Designing a minibinder against the ribonuclease P protein

The target was the protein component of ribonuclease P from Bacillota, the partner of the catalytic RNA that trims precursor tRNAs.

Target sequence: MNKKTTLKLNRDFRRLYYKGSSAVHPLIVTYASKNRLGYNRIGITVTKKIGKAVCRNRCKRIIRAAFAQVNTQIEQGWDFVFVARMKTPQAKSTELEPVLKKQIQSLTRPDKSKPNANPAKAKGRSPKKNLPKGQKASEHRGAAREQ

The site combined helices rich in arginine, lysine and tyrosine with neighboring strands and loops. Against it sat a helical minibinder of 94 residues.

Starting binder sequence: MEEARILLREYYRDLGADLTDRHADALIDLMRRMGYGRESFRRIYERYGRRGNFNEEFYNEMHQMFIEMIAELSEAQHEEYQRILREIREDNAQ

Predicted starting complex, target first:
């Protein structure tokens, strides 16, 4: 993962939590939203309740390693945020990989009902696309905290 | 409570969403059940909201409270949270 594939700005995280679809597992919460970049970006959130800096850094390493493996097998063009849970620092990245893969496959599945969204424009209303685009994220130590 | 509504309306306004009282109250009720009650919001309100002083630190403190909640949601509570957010998005897209 390089700097282009990392969400950094606190606002980008907040938008993903608001707009994204999500899945919950005891080891991780995953948020996903389609982007327009052609590649995947990730942000990682680890709250201070998880533990001290060593513990939080372990969570980040586990999540990054798991995602790096999964990223070769999933669709590109998505922003993800992974939220560590209390059990995350006790897991191995190999345990997290199948969880992330299943969650991401579910969250990025095409919605077959989308094609019927546009015929009502003649009545003065149309659905708006709310997909994230072109935003860069800034990541700071210990989650999305900002001062 | 009105203090919490003020804070939540500004937090989501910054994300491009206008909250009705119904939206804000649903979030407040969920957050209270997760342990983020009147005192949590009052502390933030006194520092930032009382004078409309919504700076970067305000958004970061609100954000921190939300991510702590998200990390602890049960599956049922997460579904409730997502339902509330969907209603906000739908009302703002219309």
């Amino acid at each position: 993962m390089n700097k282009k594939t990392t969400l950094k700005l606190n606002r980008d995280f907040r938008r993903l939590y608001y707009k994204g679809s999500s899945a919950v597992h005891p080891l991780i919460v995953t948020y996903a939203s389609k982007n327009r970049l052609g590649y995947n970006r990730i942000g990682i959130t680890v709250t201070k309740k998880i533990g001290k800096a060593v513990c939080r850094n372990r969570c980040k390493r586990i999540i990054r390693a798991a995602f790096a493996q999964v990223n070769t097998q999933i669709e590109q063009g998505w922003d993800f945020v992974f939220v560590a849970r209390m059990k995350t620092p006790q897991a191995k990245s190999t345990e997290l990989e199948p969880v992330l893969k299943k969650q991401i496959q579910s969250l990025t599945r095409p919605d077959k009902s989308k094609p019927n969204a546009n015929p009502a424009k003649a009545k003065g209303r149309s659905p708006k696309k709310n997909l994230p685009k072109g935003q860069k994220a800034s990541e700071h130590r210990g989650a999305a905290r900002e001062q | 409570m009105e203090e919490a509504r003020i804070l939540l309306r500004e937090y989501y306004r910054d994300l491009g969403a206008d909250l009705t009282d119904r939206h804000a109250d649903a979030l407040i009720d969920l957050m209270r059940r997760m342990g983020y009650g009147r005192e949590s919001f009052r502390r933030i309100y006194e520092r930032y909201g009382r004078r409309g002083n919504f700076n970067e630190e305000f958004y970061n403190e609100m954000h921190q409270m939300f991510i702590e909640m998200i990390a602890e949601l049960s599956e049922a509570q997460h579904e409730e949270y997502q339902r509330i957010l969907r209603e906000i998005r739908e009302d703002n897209a219309q």

At the outset, the binder's helix 1 met target R11, R14, R15 and Y18. Helix 4 ran from target N10 across Y17 and the strands to K49 and R85, while helix 5 covered target Y18, K19, S22 and V24. Every structure and every effect on binding described here came from computation, not experiment.

Step 1. Following A17W/I67S/A71Y/A93P, the complex showed greatly impaired predicted binding. Binder A17 had rested on target Y18, I67 had lain against target Y17, T45 and T47, and the backbone of A71 had hydrogen-bonded to target R85. The variant could not be placed reliably, so crowding by the new aromatic rings was only a possible explanation. The starting design remained the current lead.

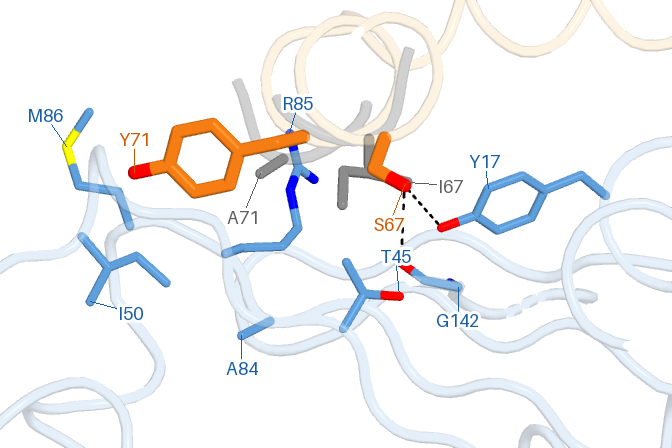
Binder A71Y and I67S near target Y17, T45 and R85, with old side chains gray, new ones orange and target residues blue. Only one of the repeated predictions is pictured each time, with dashes for its possible hydrogen bonds; a bond that most other predictions lack is treated as absent in the text.

Step 2. What happened to predicted binding with L15V/N60S/E68F/I70V was that it went down. Binder V15 kept the leucine's partners and F68 added target K49, but S60 dropped the hydrogen bond to target N10, and V70 traded target Y17 for V29. Either loss might have mattered.

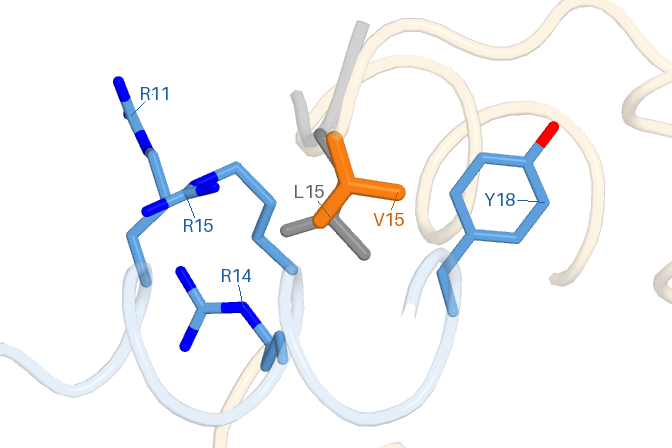
Binder L15V beside target R11, R14, R15 and Y18.

Step 3. I'd call L15Y/E57D/R89S a heavy loser for predicted binding. Binder R89 had lain along target Y18 and K19 and hydrogen-bonded to the Y18 backbone, whereas the short serine only grazed Y18. Binder Y15 gained a hydrogen bond to target R14, position 57 stayed out of contact, and the binder moved. Both the lost reach at 89 and the added bulk at 15 were plausible causes.

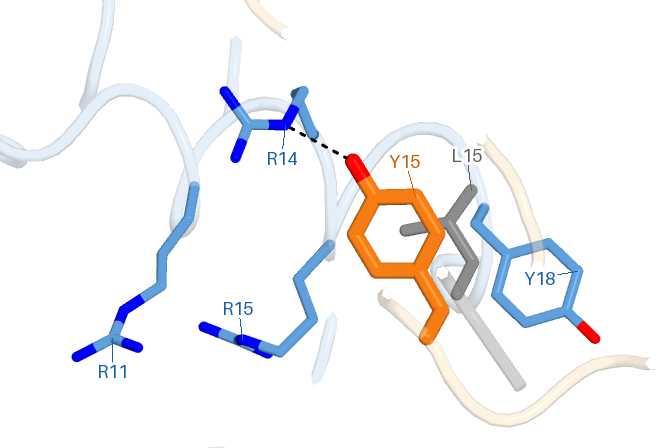
Binder L15Y among target R11, R14, R15 and Y18.

Step 4. The D14E/I67R/E68R/A93R variant's engagement with the target was predicted to fade. In an altered pose, binder E14 preserved the salt bridges to target R11 and R14, R67 exchanged target T47 for a hydrogen bond to the V46 backbone, and R68 still met target T47. Since most contacts survived, I suspected the cost of bringing more positive charge to an already basic surface.

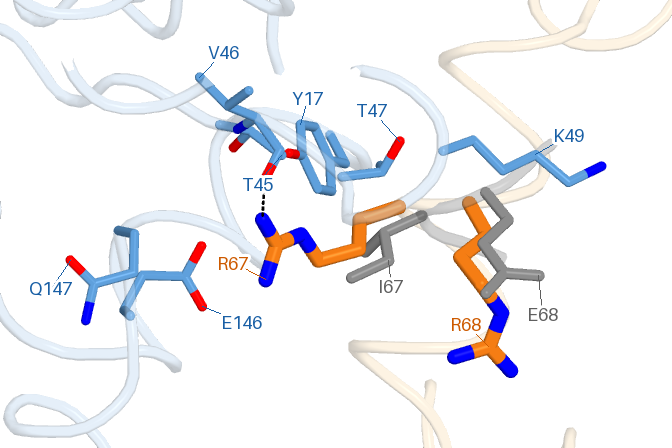
Binder I67R and E68R with target Y17, T45, V46, T47 and K49.

Step 5. Following A71L/Q82T/Q94D, the modelled complex showed impaired binding. Binder L71 kept its backbone bond to target R85 and added packing there. However, binder positions 82 and 78 both lost their hydrogen bonds to target S22, and binder I70 left target V83, suggesting a looser hold on the strands.

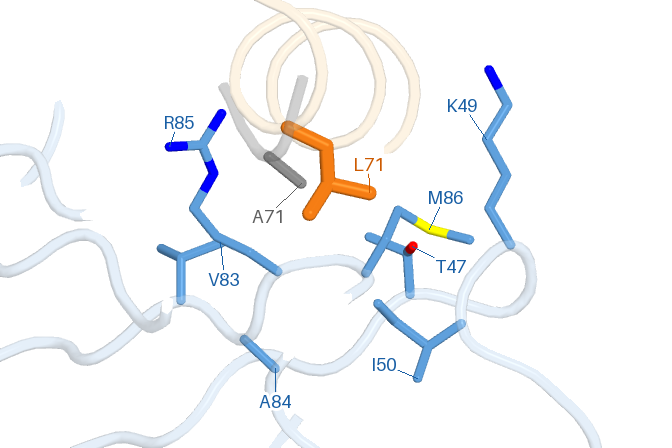
Binder A71L near target T47, V83, A84 and R85.

Step 6. With A17M/H63I/Q64T, predicted binding went down sharply. Binder H63 had hydrogen-bonded to target N10 and leaned on R14 and Y17, while binder A17 had touched target Y18. No trustworthy arrangement emerged for the variant, so its contacts could not identify the cause.

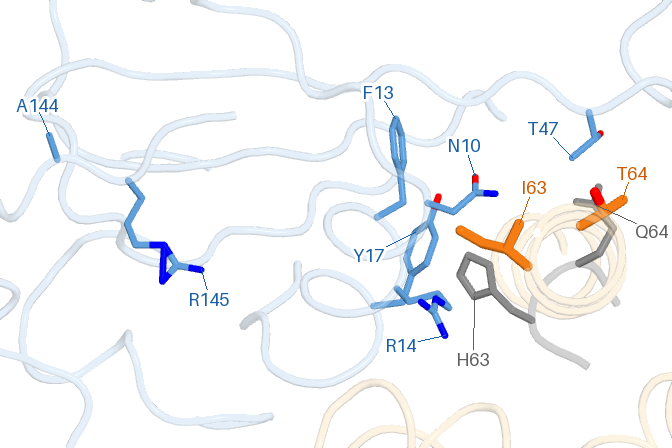
Binder H63I and Q64T with target N10, F13, R14 and Y17.

Step 7. I'd call L15I/E56S/I70K/H78Q roughly neutral for predicted binding. Although the binder repositioned, its I15 retained target R14, R15 and Y18, and its Q78 hydrogen-bonded to target S22 and Y31. Binder K70 lost target V83 but still lay against Y17 and Y31, so lysine's hydrocarbon stem may have stood in for isoleucine. These substitutions were not carried forward.

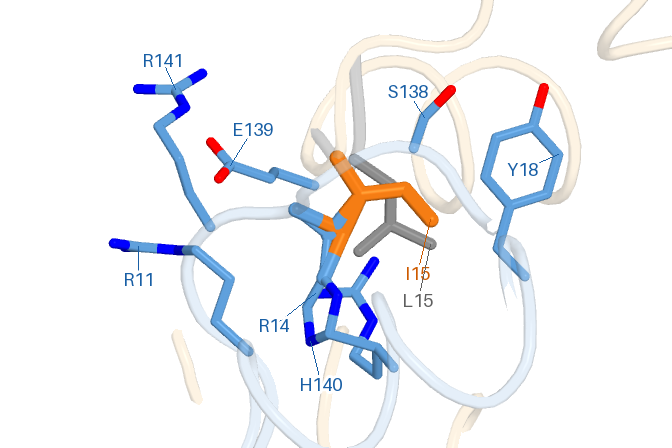
Binder L15I near target R11, R14 and Y18, with the old binder laid onto the new pose.

Step 8. The E57S/I70V/A71E variant's computed engagement faded. Binder V70 kept only target Y31, losing Y17 and V83. Binder E71 met target T47 and I50 but no longer made the backbone bond to R85. An added negative charge, however attractive near a basic target, apparently did not make up for these losses.

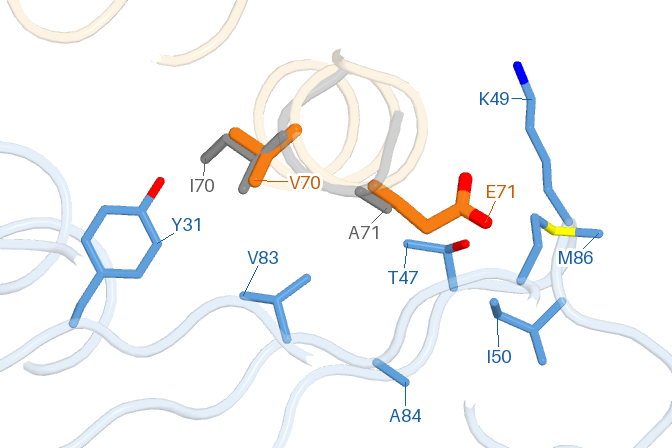
Binder A71E and I70V with target Y31, T47, I50 and V83.

Step 9. Following I67L/I70V/A93R, the complex showed weaker predicted binding. Binder L67 lost target T47, and V70 left target Y17 and merely brushed V29, Y31 and V83. Binder R93 made no lasting contact. Even conservative hydrophobic substitutions seemed able to loosen the fit against the strands.

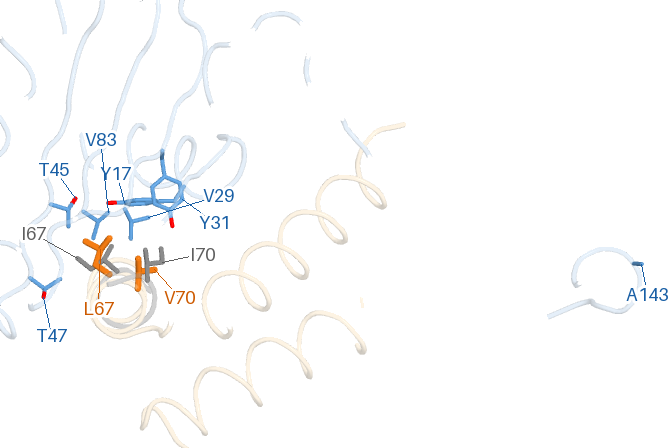
Binder I67L and I70V facing target Y17, V29, Y31, T45, T47 and V83.

Step 10. With L15V/N60S/E68T/Q94M, predicted binding more or less stayed put. Binder V15 kept its partners and S60 again lost target N10, while T68 hydrogen-bonded to target T47 and touched K49. Because step 2 shared L15V/N60S, its decline more likely involved E68F or I70V, though T68 could have compensated here. The starting design was still the current lead.

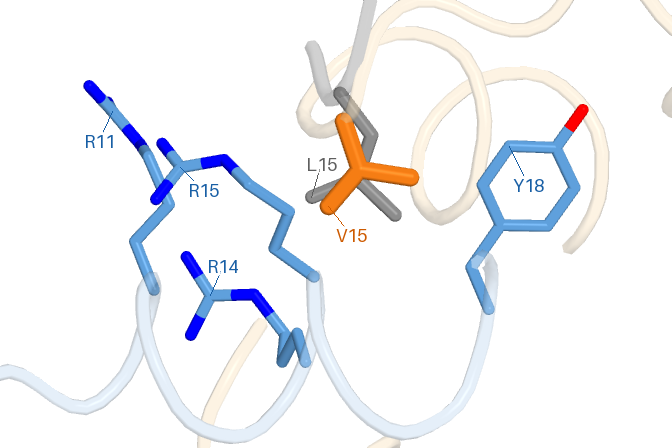
Binder L15V with target R11, R14, R15 and Y18.

Step 11. I'd call E57A/Y59L/L73S a winner for predicted binding, and it became the current lead. The substituted residues explained little: binder A57 was out of contact, L59 still met target R14, and S73 kept the backbone bond to target R85. The binder did settle differently, its E56 and E68 forming salt bridges to target R14 and K49, respectively, while its D14 let go of target R11. That new charge pairing may have supplied the gain.

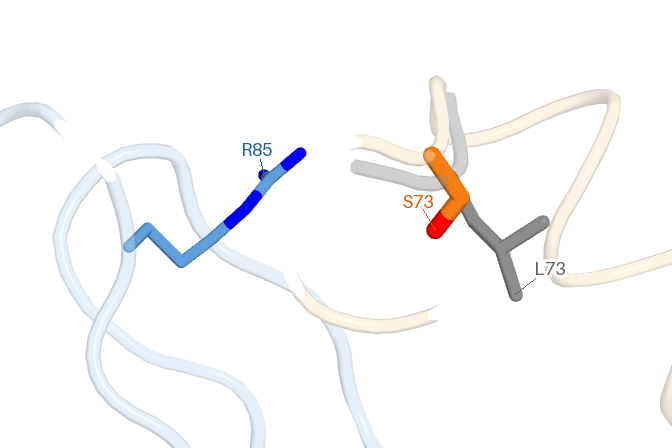
Binder L73S beside target R85.

Step 12. The Y12I/A71G/Q82I/R89I variant's engagement was predicted to fade steeply. Binder I12 and I89 still touched target Y18, but an isoleucine side chain could not replace arginine's hydrogen bond to that residue's backbone. Binder G71 lost the bond to target R85, position 82 remained marginal, and the pose changed. Losing both polar anchors was a plausible cause, perhaps compounded by glycine's tendency to weaken helices.

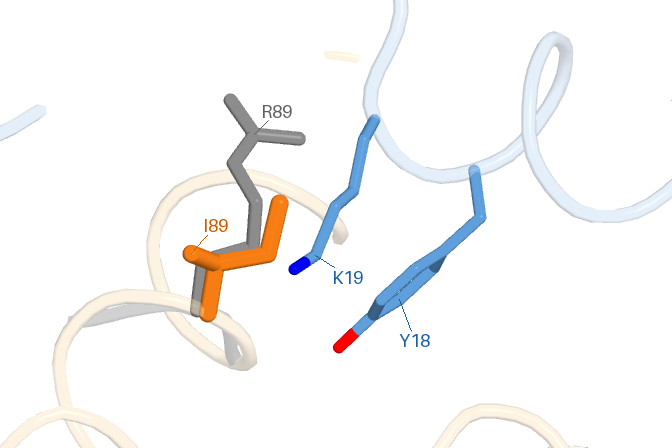
Binder R89I near target Y18 and K19, with the old binder laid onto the new pose.

Step 13. Following M1L/I67A/E87R, the complex showed improved predicted binding, and this variant became the current lead. Binder A67 only skimmed target Y17, T45, T47 and V83, and neither L1 nor R87 made steady contact. Elsewhere, binder D14 regained its backbone bond to target R11, and H63 packed against target N10 again. Alanine may have let helix 4 seat better, although its effect was not isolated.

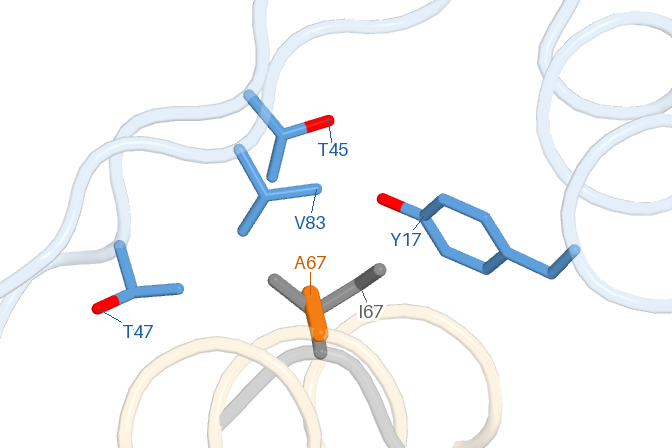
Binder I67A facing target Y17, T45, T47 and V83.

Step 14. What happened with L15R/A67H/Q82Y was that predicted binding fell a long way. The binder's new arginine at 15 put a positive charge close to target R14. Binder H67 hydrogen-bonded to target Y17 and Y82 reached target S21, but binder A71 lost its bond to target R85 and E68 left target T47. Repulsion and a disturbed helix 4 probably outweighed the new contacts.

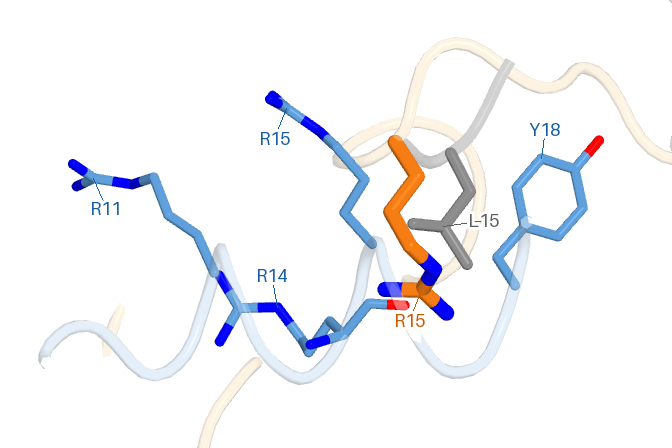
Binder L15R among target R11, R14, R15 and Y18.

Step 15. I'd call M34L/N60D/H63V/F66M a winner for predicted binding, and it took over as the current lead. Binder D60 kept the hydrogen bond to target N10 while adding negative charge near a basic helix. The smaller binder V63 held target R14 and Y17 but released N10 and F13, and new backbone hydrogen bonds joined binder Y11 to target R14 and binder L59 to target N10. Binder L34 and M66 made no steady contact, and E68 lost its salt bridge to target K49. A closer fit against that target helix could explain the gain.

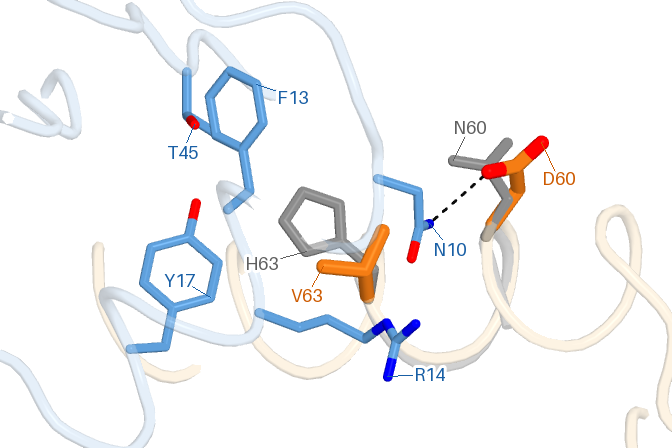
Binder H63V and N60D with target N10, F13, R14 and Y17.

This last design was the best overall. It carried E57A/Y59L/L73S, M1L/I67A/E87R and M34L/N60D/H63V/F66M, and it was predicted to bind far better than the start, with a confidently modelled interface.

Final binder sequence: LEEARILLREYYRDLGADLTDRHADALIDLMRRLGYGRESFRRIYERYGRRGNFNEAFLDEMVQMMAEMIAESSEAQHEEYQRILRRIREDNAQ

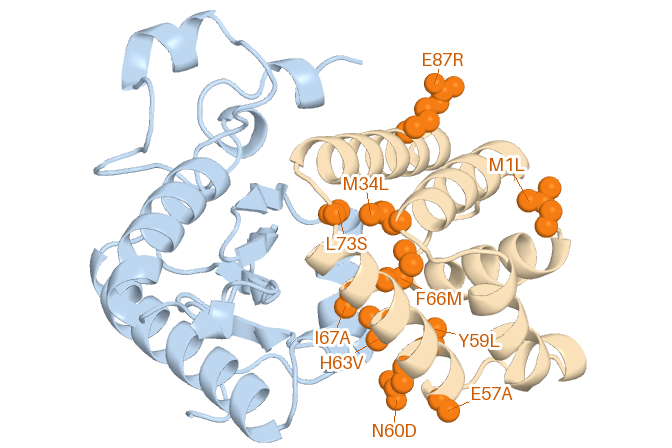
The whole final complex, with the target pale blue, the binder pale orange and side chains that differ from the start as orange spheres.

So what did this target want? Substitutions always came in groups, so each preference was an inference. Around target Y18, the predictions favored a hydrophobic cradle of binder Y12, L15, A17, L85 and I88, with R89 reaching the target backbone. Aliphatic residues were tolerated at binder position 15, whereas tyrosine and arginine accompanied large losses. Along target N10, R14 and Y17, they favored packing by binder Y11, L59 and V63, flanked by acidic D14 and D60.

Over the strands, the predictions favored a side chain at binder position 70 long enough to touch both target Y17 and Y31, and a hydrogen-bonding residue at 78 for target S22. Alanine fared best at binder positions 67 and 71, with the backbones of 71 and 73 holding target R85, and binder Y36, E68 and E72 meeting target K49. They argued against valine at binder position 70, replacing the binder's A17, A71 or R89, and adding arginines beside the target's own positive charges.